Mutating a minibinder against a glutathione S-transferase family protein

The surface covered by this binder is mostly helical, running from a nonpolar patch, past a central arginine, to an aromatic ledge and a neighbouring loop. It belongs to a glutathione S-transferase family protein from Alphaproteobacteria.

Target sequence: MQSEIDALNEAIYTRINNGAYKAGFSSDQSVYAAAYESYFTMLAELEDRLAANGGPFLTGESFTEADLRLFPTLYRHDPVYFVRMKLNGARILDYPNLWHWLCRVHALPGVADSSSLVHCRQGYFGRSWNNVVPLGPFRPMPYPQAYSHPELAGAL

Starting minibinder, 90 residues: MKLSEKTNKRIIMYLLAINFYSDVIPIAIEELKEEYFEHMSKILKKFSKEEREEVVAYLREFNDEYEEGESSEEEKEKILKEISEKILKI

This is the structural model for those sequences.
């Protein structure tokens, strides 16, 4: 059990969390392409894992550090990283098991309140030369739980 | 699934640190850092100093682990030092 969690933690960090940064901040096309491929290959693997074990979480019934590491990046994928990091191969919304997993983690006590997509999008997009925030692929905003956050309705 | 209060607090502490890191530090956004701190402060004022020290430790860990971004190492250290001091003074 712990060795499975440790393996997930390392792969998620390398391919998802830091992979998103490698994809989005590199000026080298081959570095971007490799990070992009590793990122989406791992999303497919995680989707299949959740389908096979039935969830609710990555290792089954227990919420673990692997879920905690995965959440921040996938939470930002559709509304931010799809465009900003050029991780435009798919939306998380289009993965049924990953999407439902994302909603489950977001619904945990205090998790929704710990983040602000408005601040995140202002940070990544508000400094563009024309100060425009993209509308897609997040259509229609928001995530189901984000309806309780009026600032997201206006900013997204 | 049912989480203990201790486990839930650790999740929130982790998320506050990674949310600040991912949204501020790689892109060195000075003006957004204050809004983010205000958000964090509303949550962290109910946490002990020891718990706020754990948040600072997570921020240091993330800054040591991640190398990518638009920010120079000097900019990242400046922001990290400033926010860490503010977190501990809540």
């Amino acid at each position: 059990m712990q060795s499975e969690i440790d393996a997930l933690n390392e792969a998620i960090y390398t391919r998802i969390n830091n992979g998103a940064y490698k994809a989005g901040f590199s000026s080298d096309q081959s570095v971007y392409a490799a990070a992009y491929e590793s990122y989406f290959t791992m999303l497919a693997e995680l989707e299949d894992r959740l389908a096979a074990n039935g969830g609710p979480f990555l290792t089954g019934e227990s919420f673990t550090e692997a879920d905690l590491r995965l959440f921040p990046t996938l939470y930002r994928h559709d509304p931010v990283y799809f465009v900003r990091m050029k991780l435009n191969g798919a939306r998380i919304l289009d993965y049924p098991n990953l999407w439902h997993w994302l909603c489950r983690v977001h619904a945990l006590p205090g998790v929704a309140d710990s983040s602000s997509l408005v601040h995140c999008r202002q940070g990544y997009f508000g400094r563009s030369w024309n100060n425009v925030v993209p509308l897609g692929p997040f259509r229609p905003m928001p995530y189901p739980q984000a309806y309780s956050h009026p600032e997201l309705a206006g900013a997204l | 699934m049912k989480l203990s209060e201790k486990t839930n607090k650790r999740i929130i502490m982790y998320l506050l640190a990674i949310n600040f890191y991912s949204d501020v530090i790689p892109i060195a956004i000075e003006e957004l850092k204050e809004e983010y701190f205000e958000h964090m402060s509303k949550i962290l004022k109910k946490f002990s100093k020891e718990e706020r020290e754990e948040v600072v430790a997570y921020l240091r860990e993330f800054n040591d682990e991640y190398e990518e971004g638009e920010s120079s190492e000097e900019e990242k250290e400046k922001i990290l030092k400033e926010i860490s001091e503010k977190i501990l003074k809540i």

The binder's first helix lies across target L68, P72, R76 and F25, its second meets target H119, and a later loop reaches target Y13, Y21 and K22. All structures and binding effects here are computed, and none is measured. Each mutant is made from, and compared with, the working design, meaning the best so far. Mutations are always in the binder.

1. Problem: I29 rests on target G123 and R127, L32 grazes target Q122, and E70 touches target F25 and pairs with R84. What do I29A, L32H and E70M do together? Solution: Computed binding goes down. H32 meets target Q122, but A29 and M70 hold nothing steadily, and binder P26 and I27 leave target F25. These losses probably outweigh the gain.

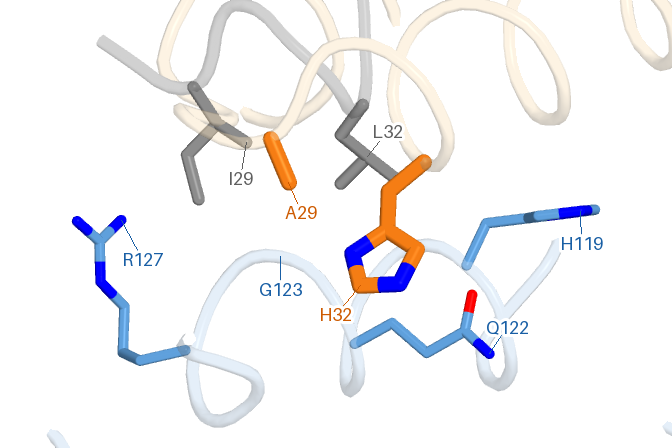
L32H and I29A near target H119, Q122, G123 and R127, with old side chains gray, new ones orange and target residues blue. Each close-up shows one of several predicted models, with close polar atoms joined by dashes; a bond that most other predictions lack is treated as absent in the text.

2. Problem: D23 forms a salt bridge with target R76, Y66 lies along target Y13, N17, N18 and Y21, and E68 touches target Y21 and K22. How does D23L with Y66Q and E68D fare? Solution: It ranks far lower. L23 finds target H119, C120 and Y124, but the bridge is gone, both mutated loop residues disengage and the pose shifts. Losing either the charge pair or the loop packing could be responsible.

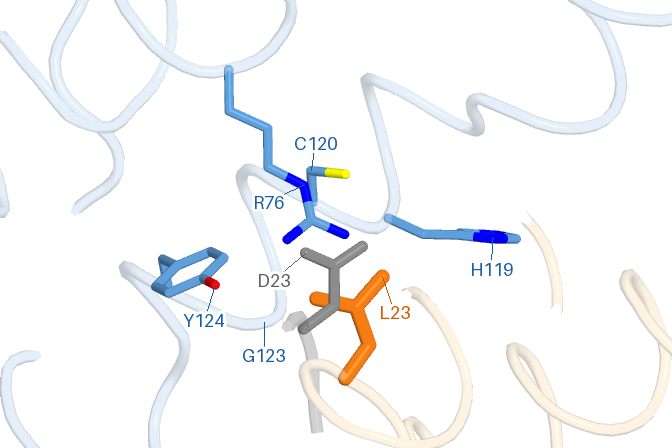
D23L among target R76, H119, C120 and Y124.

3. Problem: S22 hydrogen-bonds to target R76 and, through its backbone, to target Y124. What follows from S22K? Solution: Predicted binding is about the same. K22 lies against target P72 and R76, bonds to T73 and keeps the backbone link, so new contacts may offset the lost one.

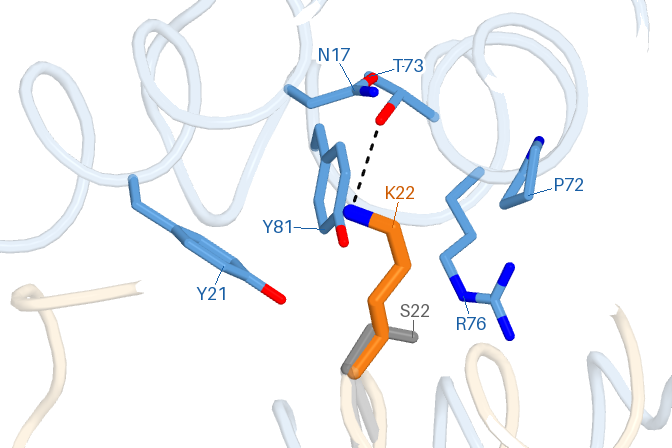
S22K beside target P72, T73 and R76.

4. Problem: N8 bonds to the backbone of target P109, binder Y21 brushes the target's own Y21, and E51 has no stable partner. What about N8D, Y21F and E51D? Solution: The ranking hardly moves. D8 releases target P109, while binder T7 bonds there instead, perhaps compensating. F21 and D51 remain marginal to the interface.

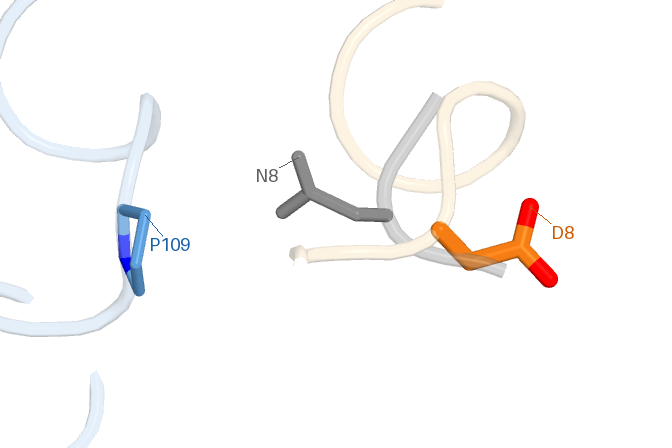
N8D near target P109.

5. Problem: Y14 touches target L68, N19 hydrogen-bonds to target R76, S115 and the S114 backbone, and E68 meets target Y21 and K22. Where do Y14M, N19Q and E68L lead? Solution: Computed binding goes down sharply. M14 and binder L68 retain some packing, but Q19 trades the original hydrogen bonds for the backbone of target S116. The longer amide may fit poorly, though its effect is not isolated.

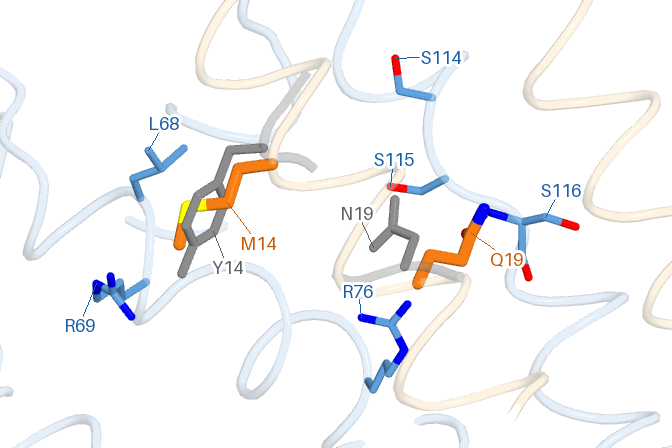
N19Q and Y14M with target L68, R69, R76 and S114 to S116.

6. Problem: Binder Y21 only skims target Y21. Does Y21G matter? Solution: The mutant underperforms in silico. G21 has no lasting contact, and binder I27 loses target F25, although salt bridges form to target R69. Since phenylalanine is tolerated here, the ring may support the binder's own structure, or glycine may loosen the helix.

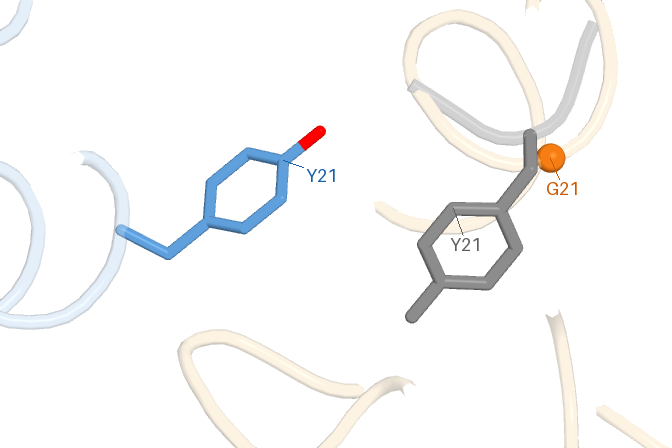
Binder Y21G opposite target Y21.

7. Problem: I11 sits against target F63 and L68. What does I11V change? Solution: Computed binding holds level. Valine reaches the same residues, suggesting that a smaller branched hydrophobic side chain suffices.

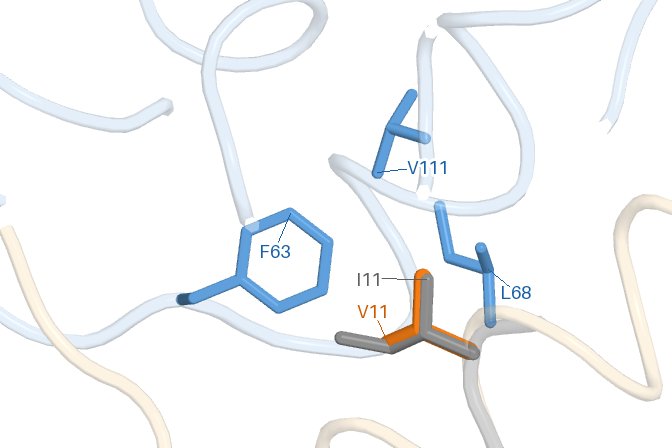
I11V with target F63, L68 and V111.

8. Problem: M1 touches target F57, L15 nestles against target L68 and V111, and Y66 covers target Y13, N17, N18 and Y21. How do M1Y, L15Q and Y66F perform? Solution: The combination is predicted to diminish binding. Y1 adds target P56 and R104, and F66 keeps its partners, but Q15 exchanges its own for target F71. A polar amide on this oily patch is the likeliest cause.

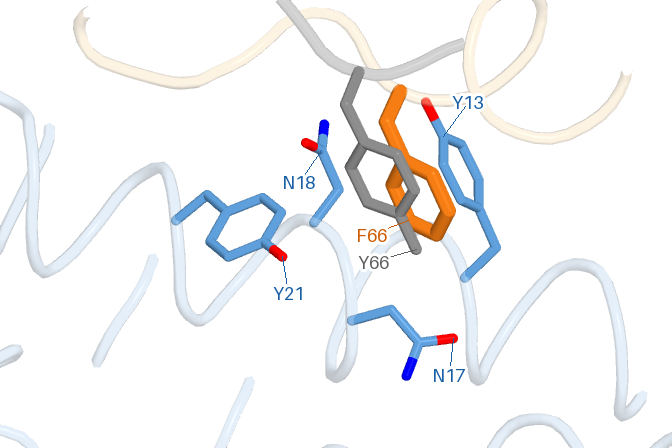
Y66F alongside target Y13, N17, N18 and Y21.

9. Problem: I29 leans on target G123 and R127. What happens with I29E alone? Solution: It is a poorer predicted binder. Glutamate forms no stable contact, even with the arginine, and binder P26 and I27 again leave target F25. Engagement at position 29 seems to help seat the end of the first helix.

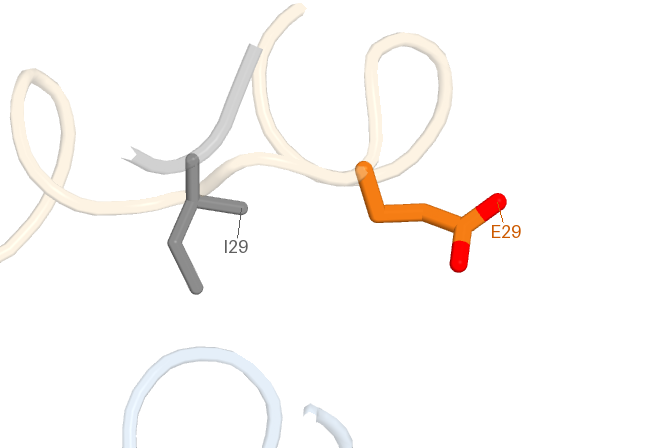
I29E, with the old binder laid onto the new pose and no target residue near enough to draw.

10. Problem: M1, at the binder's tip, contacts target F57. What is the effect of M1L? Solution: The two designs rank about equally. L1 moves to target L156, which suggests that the original contact is dispensable.

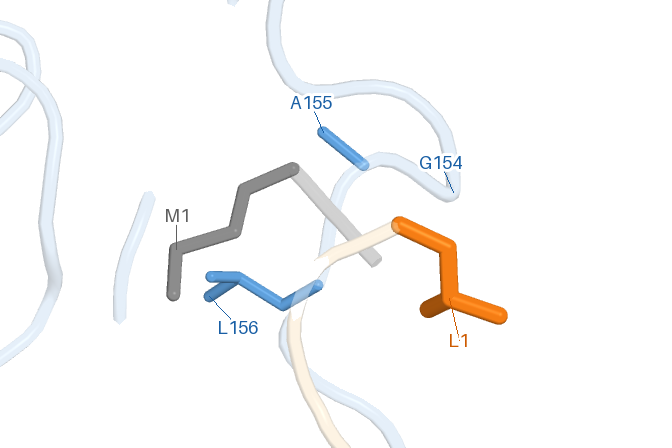
M1L near target G154, A155 and L156, with the old binder laid onto the new pose.

11. Problem: The S22 hydroxyl bonds to target R76. How does S22M compare? Solution: There is little change in silico. Methionine rests on target P72, R76 and Y81 and preserves the backbone bond to Y124. As with lysine, packing apparently substitutes for the hydroxyl.

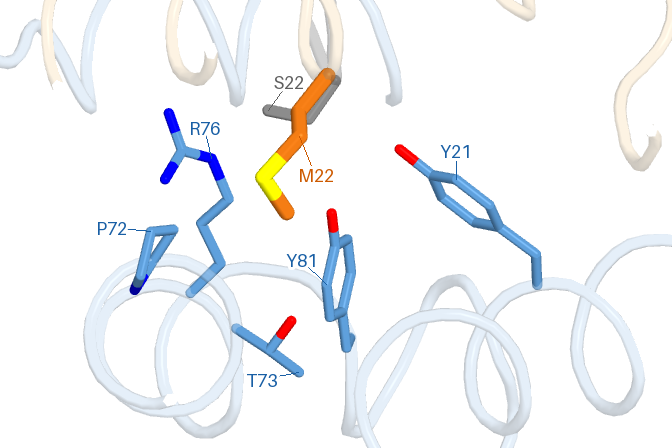
S22M among target P72, R76 and Y81.

12. Problem: I18, in the first helix, presses on target P72. What does I18G bring? Solution: Computed binding goes down. Glycine loses the contact, and although binder L15 now reaches target F71 and P72, that seems insufficient. Lost nonpolar packing and a more flexible helix may both contribute.

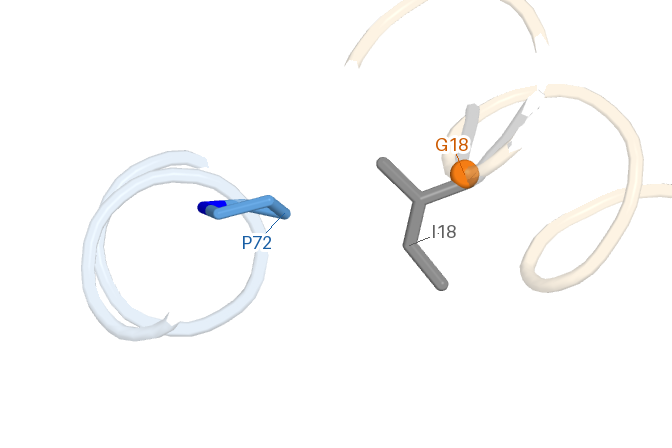
I18G facing target P72.

13. Problem: P26, late in the first helix, lies on target Y21 and F25. What comes of P26I? Solution: It is predicted to boost binding and becomes the working design. I26 keeps the same partners, while binder L15 gains target P72. The contacts alone explain little, but isoleucine may cover the rings better or, with a backbone NH that proline lacks, steady the helix.

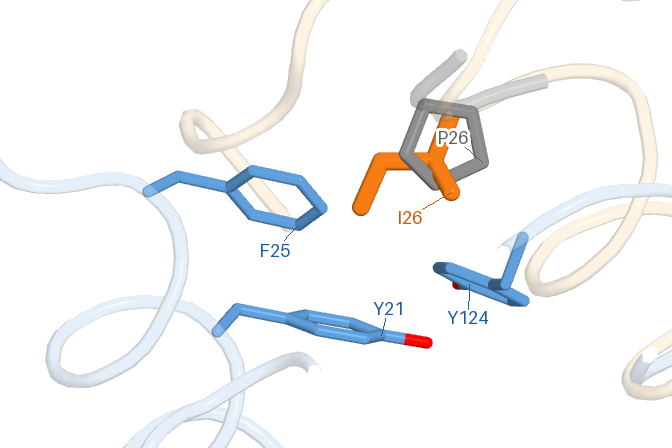
P26I with target Y21, F25 and Y124.

14. Problem: N8 bonds to target P109, S22 bonds to target R76, and E68 touches target Y21 and K22. What do N8E, S22K and E68Y yield? Solution: Predicted binding stays much the same. E8 keeps only packing, K22 bonds to target Y21 and T73, and Y68 adds target N18 and F25. A broader footprint evidently need not rank higher.

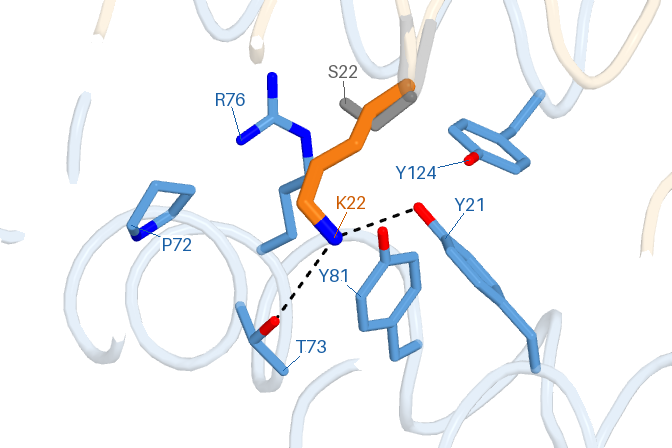
S22K near target Y21, P72, T73 and R76.

15. Problem: L32, in the second helix, now rests on target Q122. How does L32R fare? Solution: It ties, roughly, with the working design. Arginine adds hydrogen bonds to the backbone of target Q122 and G126, perhaps only repaying the cost of ordering a long, well-hydrated side chain.

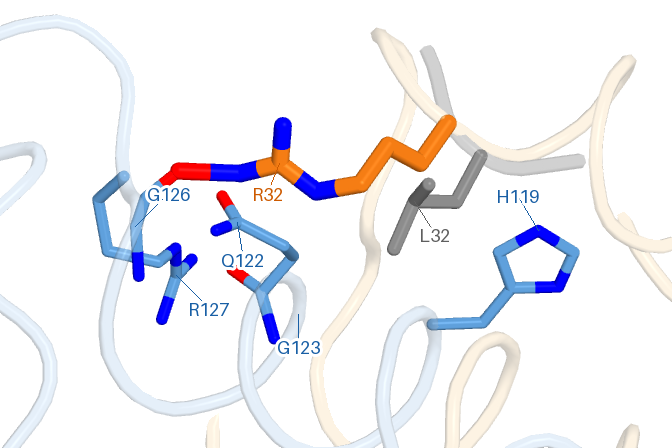
L32R beside target Q122 and G126.

16. Problem: N8 bonds to target P109, I29 touches target G123 and R127, and L32 meets target Q122. What results from N8E, I29N and L32K? Solution: This mutant outperforms in silico, and all three mutations are carried forward. N29 bonds to the backbone of target G123 while still touching R127, K32 bonds to the backbone of target G126, and binder E31 gains target S128. E8 retains only packing. Polar pairing along this target loop plausibly helps, since asparagine stays engaged where alanine and glutamate do not, but no single mutation can take the credit.

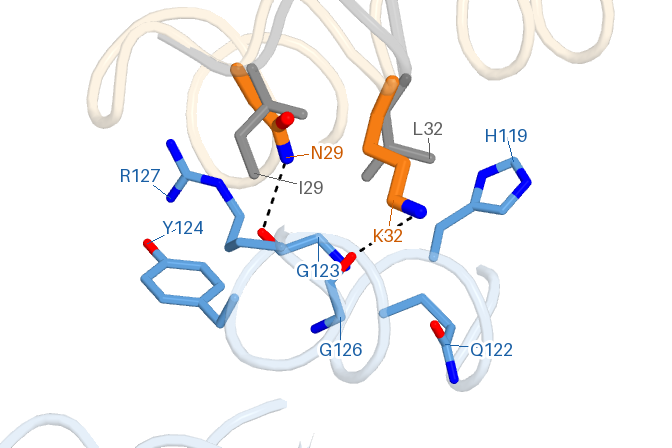
L32K and I29N with target Q122, G123, G126 and R127.

17. Problem: Y14 touches target L68, L15 contacts target L68 and V111, and I43 meets target S114. What about Y14T, L15F and I43A? Solution: The mutant ranks lower. T14 keeps its partner and F15 adds target F71, P72 and V105, but A43 disengages, binder I26 loses target F25, and binder H39 loses target D113. The bulky ring may displace the helix, or the two smaller side chains may give up useful packing.

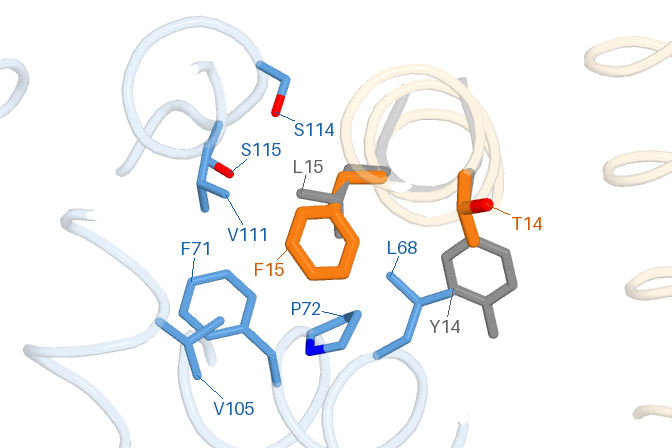
L15F and Y14T among target L68, F71, P72, V105 and V111.

18. Problem: I27 lies against target F25 and Y124, with a backbone bond to R127. What does I27P do? Solution: Computed binding is essentially unchanged. P27 touches target G123 and Y124 and keeps that bond. Proline may be tolerated because the helix ends here.

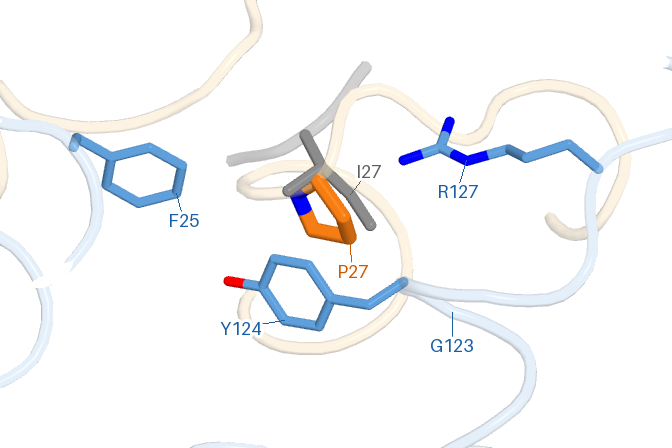
I27P near target F25, G123, Y124 and R127.

The best design overall is mutant 16, which carries N8E, P26I, I29N and L32K. It is a far better predicted binder than the starting design, with a confidently modelled interface.

Final sequence: MKLSEKTEKRIIMYLLAINFYSDVIIIANEEKKEEYFEHMSKILKKFSKEEREEVVAYLREFNDEYEEGESSEEEKEKILKEISEKILKI

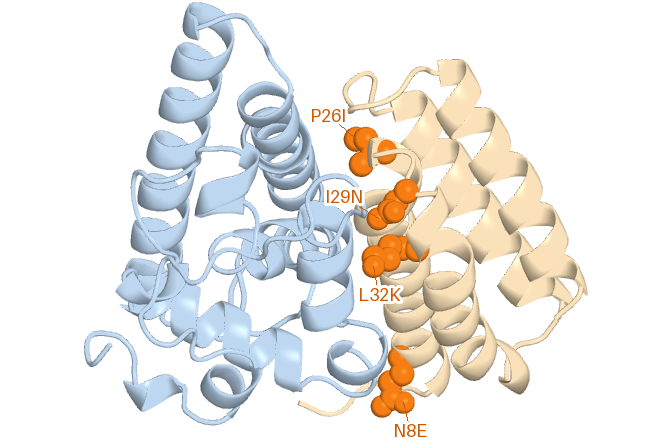
The final complex, with the target pale blue, the binder pale orange and side chains that differ from the start as orange spheres.

What, then, does this target want? The predictions favor a first helix with aliphatic side chains: isoleucine or valine at 11 against target F63 and L68, leucine at 15 against target L68 and V111, isoleucine at 18 on target P72, and isoleucine over proline at 26 on target Y21 and F25. They also favor keeping N19 and D23 around target R76, an aromatic ring at binder position 66, and hydrogen-bond donors at 29 and 32 facing the backbone of target G123 and G126, although these preferences rest on combined mutations.

Binder positions 1, 8, 22 and 27 tolerate the substitutions seen in the level-ranking mutants. The predictions disfavor glycine at 18 or 21 and glutamate at 29. With less certainty, they also argue against glutamine or phenylalanine at 15, alanine at 29, and disturbing the polar pairing of N19 and D23 with target R76.